User: The target is a four helix bundle protein from Nitrospirota.

Target sequence: MKAITSFEDLDVWIVGRDIRRELYNLAARLPKQEQYVIAQQIRAASISLTSNIAEGYGRFHYKENVQFCRIARGSAYELLDHLITCKDLGYLDDQGHDTLRSKLLRFIQLVNGYIRSIGKSARTDDVKPPLASLPRLTNDD

Starting binder: DREEYARLRQEYRAEFRAYKEYQEKVLAAGDEPSPEDPDKLDAMLDRLWEIAMQLIAVEAELRAQ

The predicted pose of the binder on its target:
Amino acid sequence: MKAITSFEDLDVWIVGRDIRRELYNLAARLPKQEQYVIAQQIRAASISLTSNIAEGYGRFHYKENVQFCRIARGSAYELLDHLITCKDLGYLDDQGHDTLRSKLLRFIQLVNGYIRSIGKSARTDDVKPPLASLPRLTNDD
Amino acid sequence: DREEYARLRQEYRAEFRAYKEYQEKVLAAGDEPSPEDPDKLDAMLDRLWEIAMQLIAVEAELRAQ
Repeated sequence: MKAITSFEDLDVWIVGRDIRRELYNLAARLPKQEQYVIAQQIRAASISLTSNIAEGYGRFHYKENVQFCRIARGSAYELLDHLITCKDLGYLDDQGHDTLRSKLLRFIQLVNGYIRSIGKSARTDDVKPPLASLPRLTNDD
Repeated sequence: DREEYARLRQEYRAEFRAYKEYQEKVLAAGDEPSPEDPDKLDAMLDRLWEIAMQLIAVEAELRAQ
């Protein structure tokens, strides 16, 4: 079993980070007239891919984590439409569009798998946070 | 083909807008969402996935022409 000690260890977060970097590069390359709306929307949705995974990871209740995962997944669907718009306007060729779309579709599938893993962990770790172990000295009088 | 593509794009955008509005309502409810809310959110996302797959298929047809 892979040791998870931070949201940075989650495959879904790592893939989202890579997508975020590529989409920031795309947004920066868009013409000046696009910097008011679509570039800002692309950047905001790209941040949402990773920030919501991280936020959900920090939540004590697994149902809250899943809700943040849904927000991240929704942002991926938003980005799919923005990529088509960029292709229609000539800012992406077919290869550039298809590559980023494939990464977003993989991200969505990873979120789905992550949500399922949260459900499994919740069933096995339903207890309140464990108390810190304290050394116990036996006193034989 | 181009008409089907445009229809699917419009359907995708409409479904996404509906999903965002519903998701924001569920989040605003905090700890008191309806028991069916997670299932409805998942169904909307499944529909978005289905529309995305249809868009990919129509794109492939248009590029082959």

Expert: All structures and binding effects here are computational predictions, not experimental measurements.

User: With the starting binder as the reference, what does p.Asp42Trp + p.Trp49Val do?

Expert: This mutant is predicted to bind far worse. In the reference's second helix, Asp42 forms salt bridges with target Arg70 and Arg73, while Trp49 lies against target Tyr77, Leu105, Ile108 and Gln109. The mutant cannot be placed reliably, and this pair alone cannot separate the two edits.

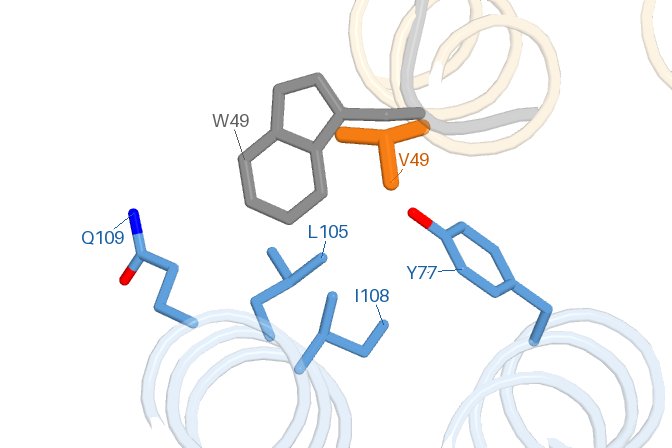
Binder p.Trp49Val is overlaid on the reference pose near target Tyr77, Leu105, Ile108 and Gln109, with the old side chain gray, the new orange and target residues blue. These views use one predicted model apiece and draw its polar contacts as dashes; some don't hold up in repeat predictions, and the text doesn't count them.

User: What about p.Glu59Asp?

Expert: Predicted binding is about the same, so the reference stays. Either acid at this second-helix position pairs with target Lys87 and Arg101, suggesting that a shorter reach is tolerated.

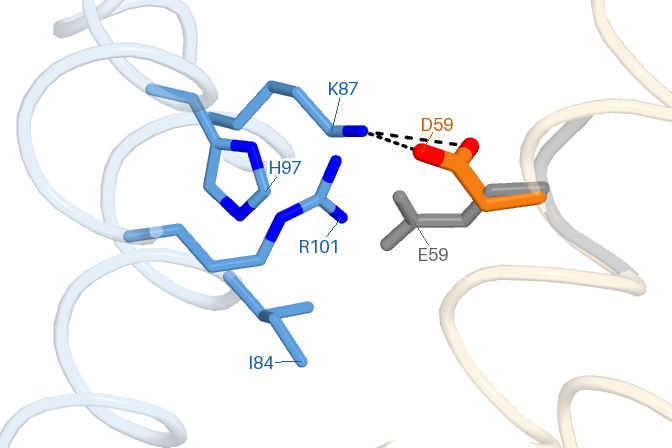
Binder p.Glu59Asp is shown with target Lys87 and Arg101.

User: And p.Glu15Ala + p.Glu59Thr?

Expert: It heavily underperforms in silico, with no dependable binding geometry. Binder Glu15, in the first helix, has no steady target contact, so losing Glu59's salt bridges is the likelier cause, though neither edit is isolated.

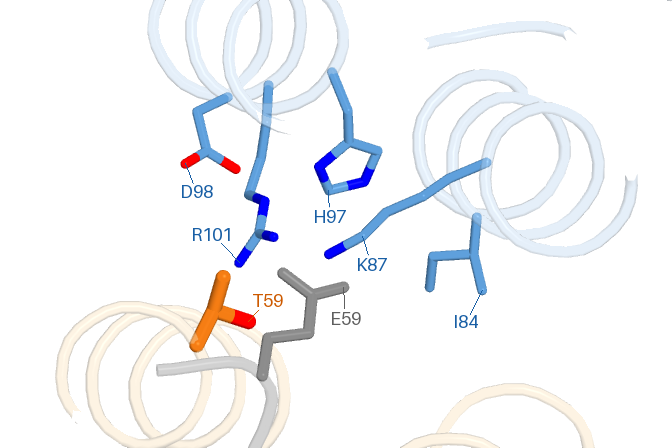
Binder p.Glu59Thr appears beside target Lys87, Asp98 and Arg101.

User: How does p.Arg63Lys fare?

Expert: It is predicted to bind worse. Near the binder's C-terminus, Arg63 bridges to target Asp94 and Asp98, whereas lysine reaches only Asp98. Arginine's broader charged group probably spans the two acids better. Binder Leu41 also loses contact with target Arg70.

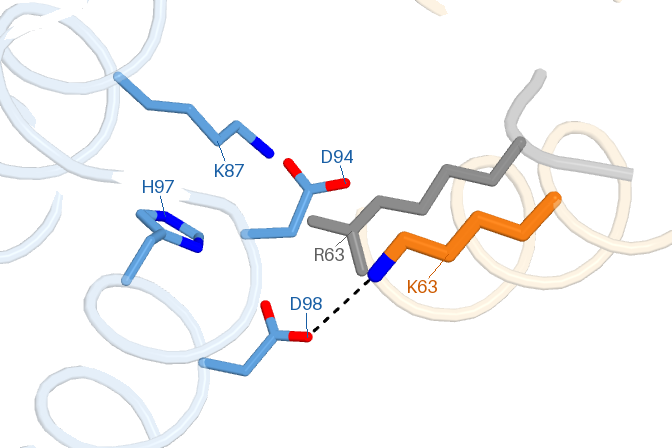
Binder p.Arg63Lys is shown with target Asp94 and Asp98.

User: What happens with p.Tyr19Ala?

Expert: The mutant roughly matches the reference in silico and is not kept. First-helix Tyr19 rests on target Gly74 and hydrogen-bonds to the backbone of target Arg70. Alanine does neither, so the contacts alone do not explain the tie.

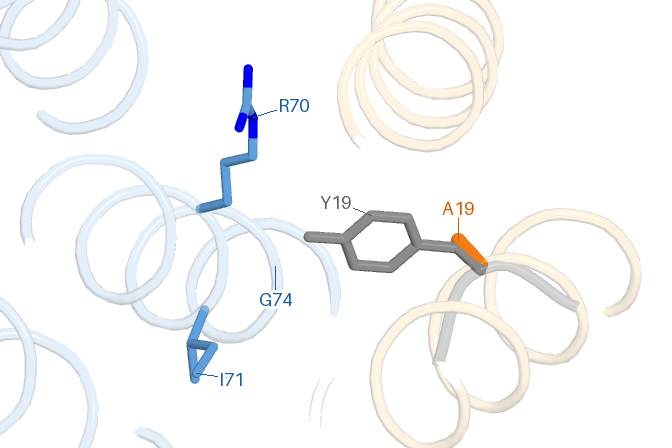
Binder p.Tyr19Ala appears with target Arg70, Ile71 and Gly74.

User: And p.Ile56Leu?

Expert: This edit is predicted to destabilize the complex greatly. Second-helix Ile56 leans against target Arg101, and with leucine the binder's placement becomes uncertain. The two side chains share size and hydrophobicity, so the branching position may matter.

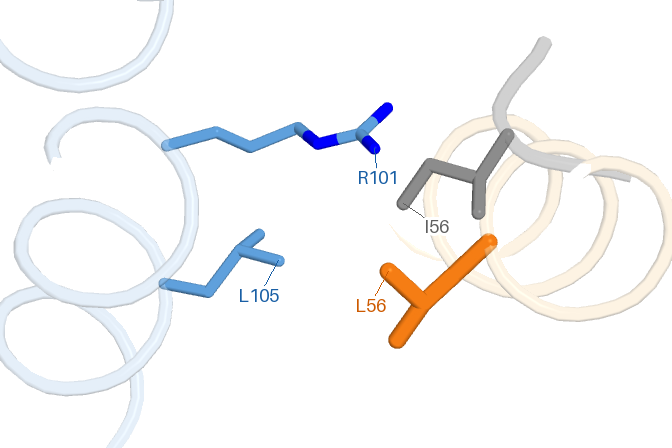
Binder p.Ile56Leu is shown near target Arg101 and Leu105.

User: What does p.Trp49Ile do?

Expert: It is predicted to bind far worse, and no trustworthy arrangement emerges. Isoleucine, like valine, is probably too small to replace the indole ring across target Tyr77, Leu105, Ile108 and Gln109.

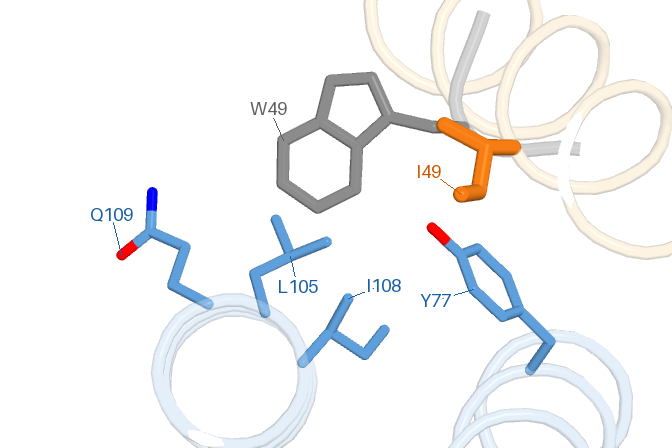
Binder p.Trp49Ile appears with target Tyr77, Leu105, Ile108 and Gln109.

User: How about p.Arg9Trp?

Expert: The mutant underperforms by a wide margin in silico and cannot be positioned with confidence. First-helix Arg9 forms salt bridges with target Asp81 and Asp88, touches Ile84 and hydrogen-bonds to Thr85. A bulky, neutral ring presumably suits this acidic patch poorly.

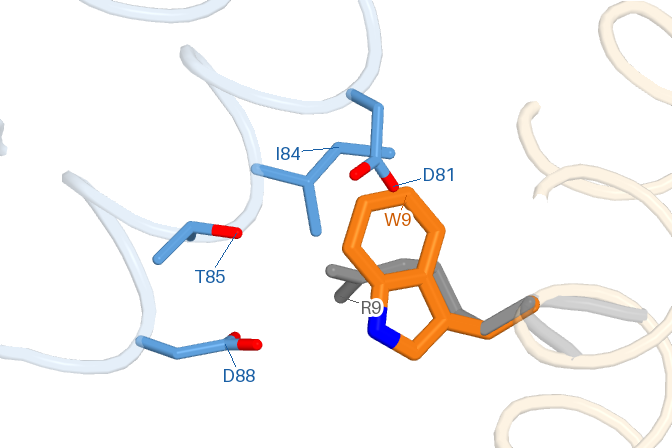
Binder p.Arg9Trp is overlaid on the reference pose beside target Asp81, Ile84, Thr85 and Asp88.

User: And p.Asp42Trp alone?

Expert: Predicted binding is far worse, again without a reliable placement. This edit therefore does harm even with binder Trp49 intact, probably by removing the charge that pairs with target Arg70 and Arg73, or by crowding them.

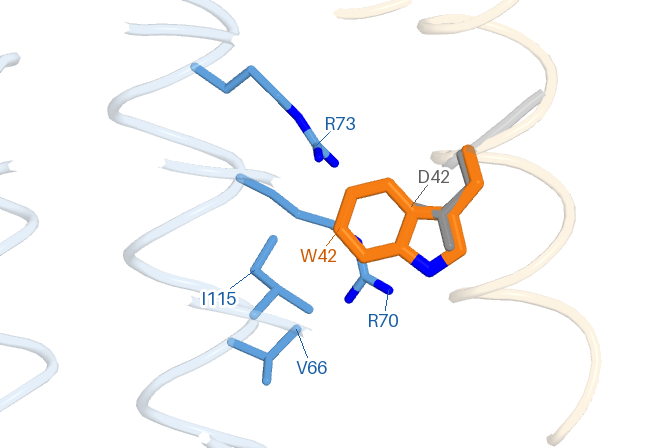
Binder p.Asp42Trp is overlaid on the reference pose near target Arg70 and Arg73.

User: What about p.Tyr19Phe?

Expert: It outperforms the starting binder in silico and becomes the reference. The ring stays on target Gly74, the hydrogen bond to target Arg70 disappears, and binder Leu45 gains contact with that arginine. Given alanine's tie, the ring may help cover the exposed glycine while tyrosine's hydroxyl carries an offsetting cost.

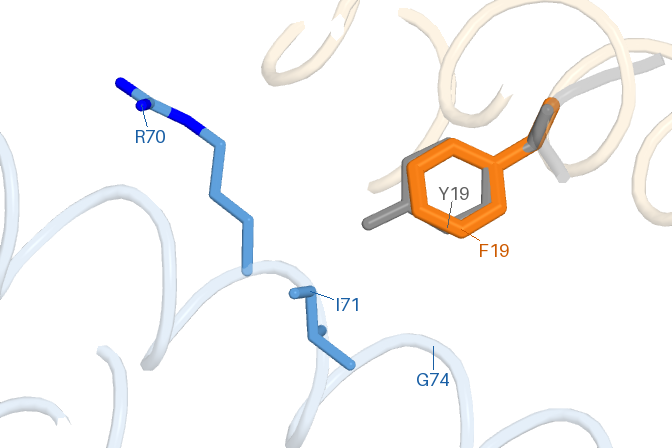
Binder p.Tyr19Phe is shown with target Arg70, Ile71 and Gly74.

User: How does p.Leu27Ser compare?

Expert: It is predicted to bind far worse. Late in the reference's first helix, Leu27 meets target Gln67 and Ile71. Small, polar serine holds neither, which likely sacrifices hydrophobic coverage.

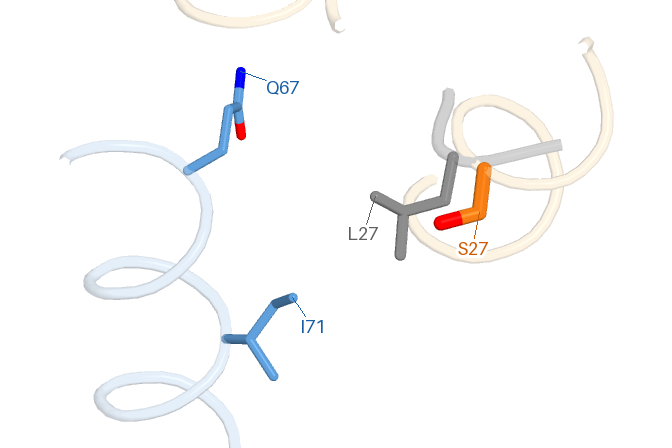
Binder p.Leu27Ser appears beside target Gln67 and Ile71.

User: And p.Asp46His?

Expert: The edit is predicted to destabilize the complex severely. Second-helix Asp46 forms a salt bridge with target Arg73, while histidine finds no lasting partner, suggesting that the negative charge matters. Binder Gln23 and Leu45 also lose contact with target Ile71 and Arg70, respectively.

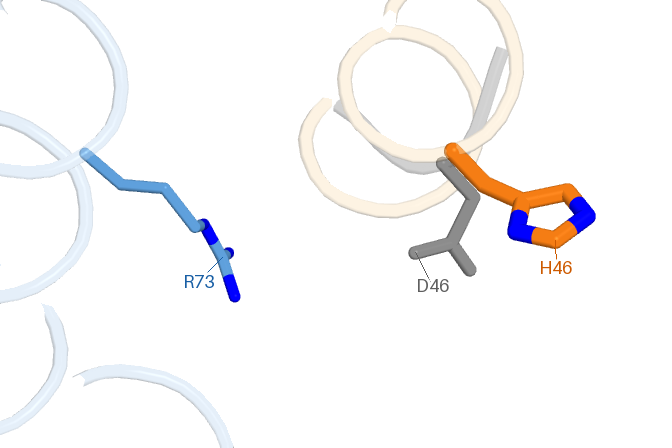
Binder p.Asp46His is shown with target Arg73.

User: What does p.Ala52Met do?

Expert: This mutant is predicted to bind better and becomes the reference, retaining Phe19. Second-helix Ala52 makes no steady contact, but methionine reaches target Leu80. Its long, flexible side chain plausibly fills unused hydrophobic space.

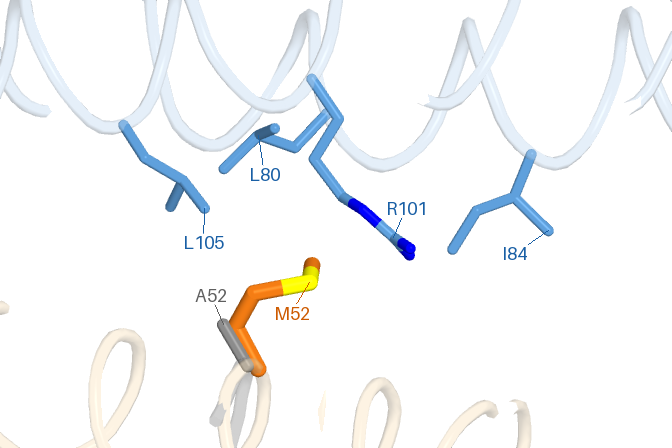
Binder p.Ala52Met appears among target Leu80, Ile84, Arg101 and Leu105.

User: What happens with p.Leu48Gly?

Expert: In silico, it underperforms badly. Second-helix Leu48 presses against target Tyr77, which glycine only grazes, and glycine may also loosen the helix. Binder Arg9 loses its hydrogen bonds to target Asp81 and Thr85, and binder Gln23 leaves target Ile71.

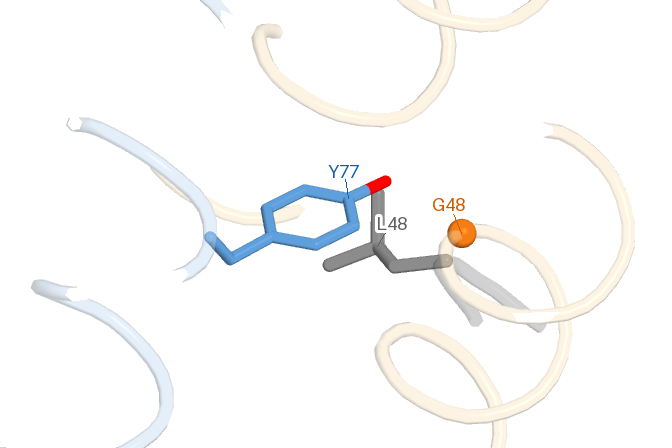
Binder p.Leu48Gly is shown beside target Tyr77.

User: How about p.Tyr22Leu + p.Pro38Leu?

Expert: The pair is predicted to stabilize the complex, and both edits join the reference. Second-helix Pro38 only brushes target Arg70, whereas leucine settles against it. First-helix position 22 has no steady target contact either way, and binder Leu27 loses target Gln67. The added packing may explain the gain, but neither edit is tested alone.

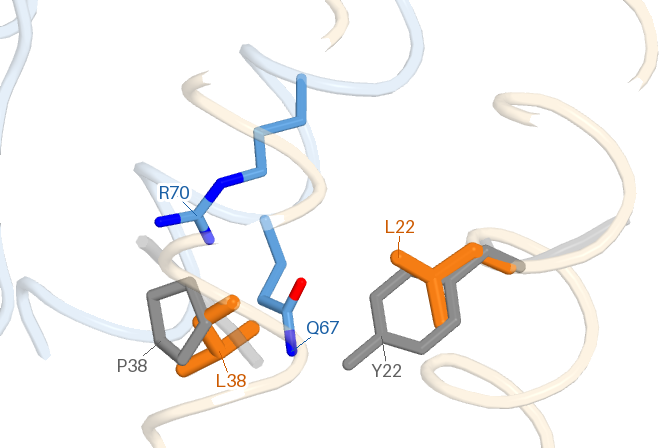
Binder p.Tyr22Leu + p.Pro38Leu appears with target Gln67 and Arg70.

User: And p.Arg13Pro?

Expert: It is predicted to bind far worse. First-helix Arg13 forms a salt bridge with target Asp81 and a hydrogen bond with Thr85. Proline scarcely reaches Asp81 and may distort the helix, as binder Arg9 also loses its bonds to both residues. New contacts from binder Tyr12 to target Leu80 and Ile84, and binder Met52 to target Arg101, do not compensate.

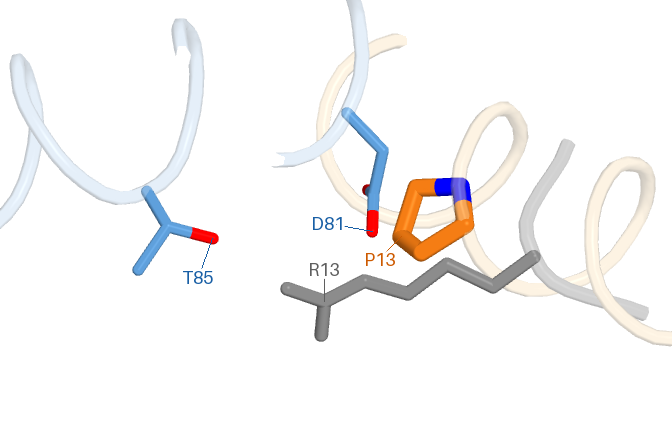
Binder p.Arg13Pro is shown with target Asp81 and Thr85.

User: What about p.Leu45Gln + p.Leu48Tyr?

Expert: This mutant greatly underperforms the reference in silico. Both second-helix positions still touch target Tyr77, but Gln45 gives up target Arg70 and adds a hydrogen bond to target Arg73. That arginine loses its salbridge to binder Asp46, and binder Phe16 leaves target Gly74. Gains elsewhere, including a salt bridge from binder Lys20 to target Glu78, are not enough. Added polarity or bulk may disturb the central packing, though the two effects cannot be separated.

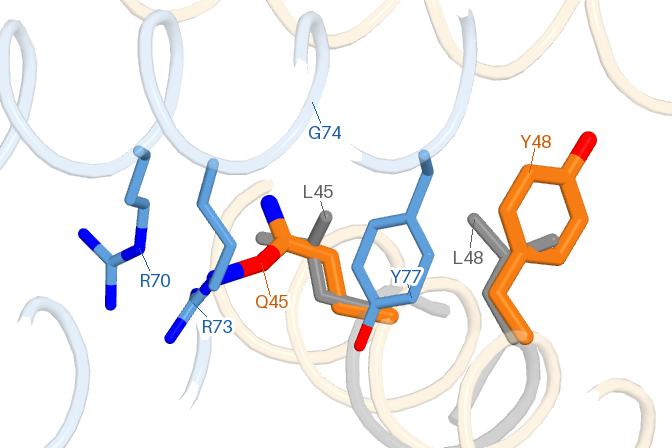
Binder p.Leu45Gln + p.Leu48Tyr appears with target Arg70, Arg73, Gly74 and Tyr77.

User: Which design is best overall?

Expert: The binder carrying p.Tyr19Phe + p.Tyr22Leu + p.Pro38Leu + p.Ala52Met, which is predicted to bind far better than the start.

Its sequence: DREEYARLRQEYRAEFRAFKELQEKVLAAGDEPSPEDLDKLDAMLDRLWEIMMQLIAVEAELRAQ

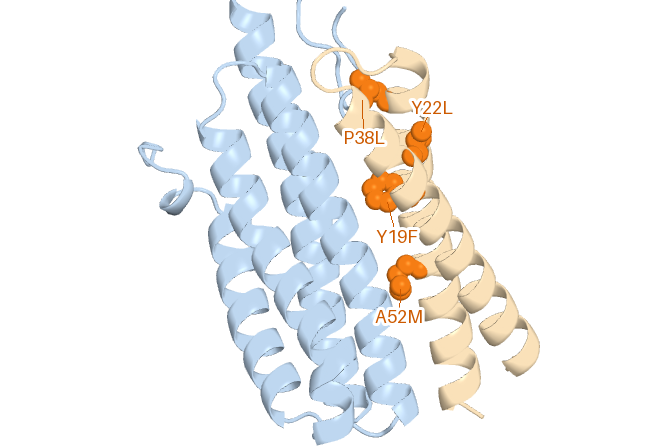
The final complex shows the target in pale blue and the binder in pale orange, with side chains that differ from the start as orange spheres.

User: What does this target want from a binder?

Expert: The predictions favor a hydrophobic center around target Tyr77, supplied by binder Tyr12, Phe16, Leu45, Leu48 and the large ring of Trp49. They favor extending it with binder Phe19 over target Gly74, Met52 against target Leu80, Leu27 on target Ile71 and Ile56 on target Arg101. Binder Leu38, beside target Arg70, is supported only together with Leu22.

Around that center, they favor complementary charges: binder Arg9 and Arg13 at the target's Asp81 and Asp88 patch, Asp42 and Asp46 facing target Arg70 and Arg73, either acid at 59 for target Lys87 and Arg101, and Arg63 for target Asp94 and Asp98. They argue against removing those charges, shrinking binder Trp49 or Leu27, changing the branching at 56, or putting glycine or proline at helical contact positions such as 48 and 13.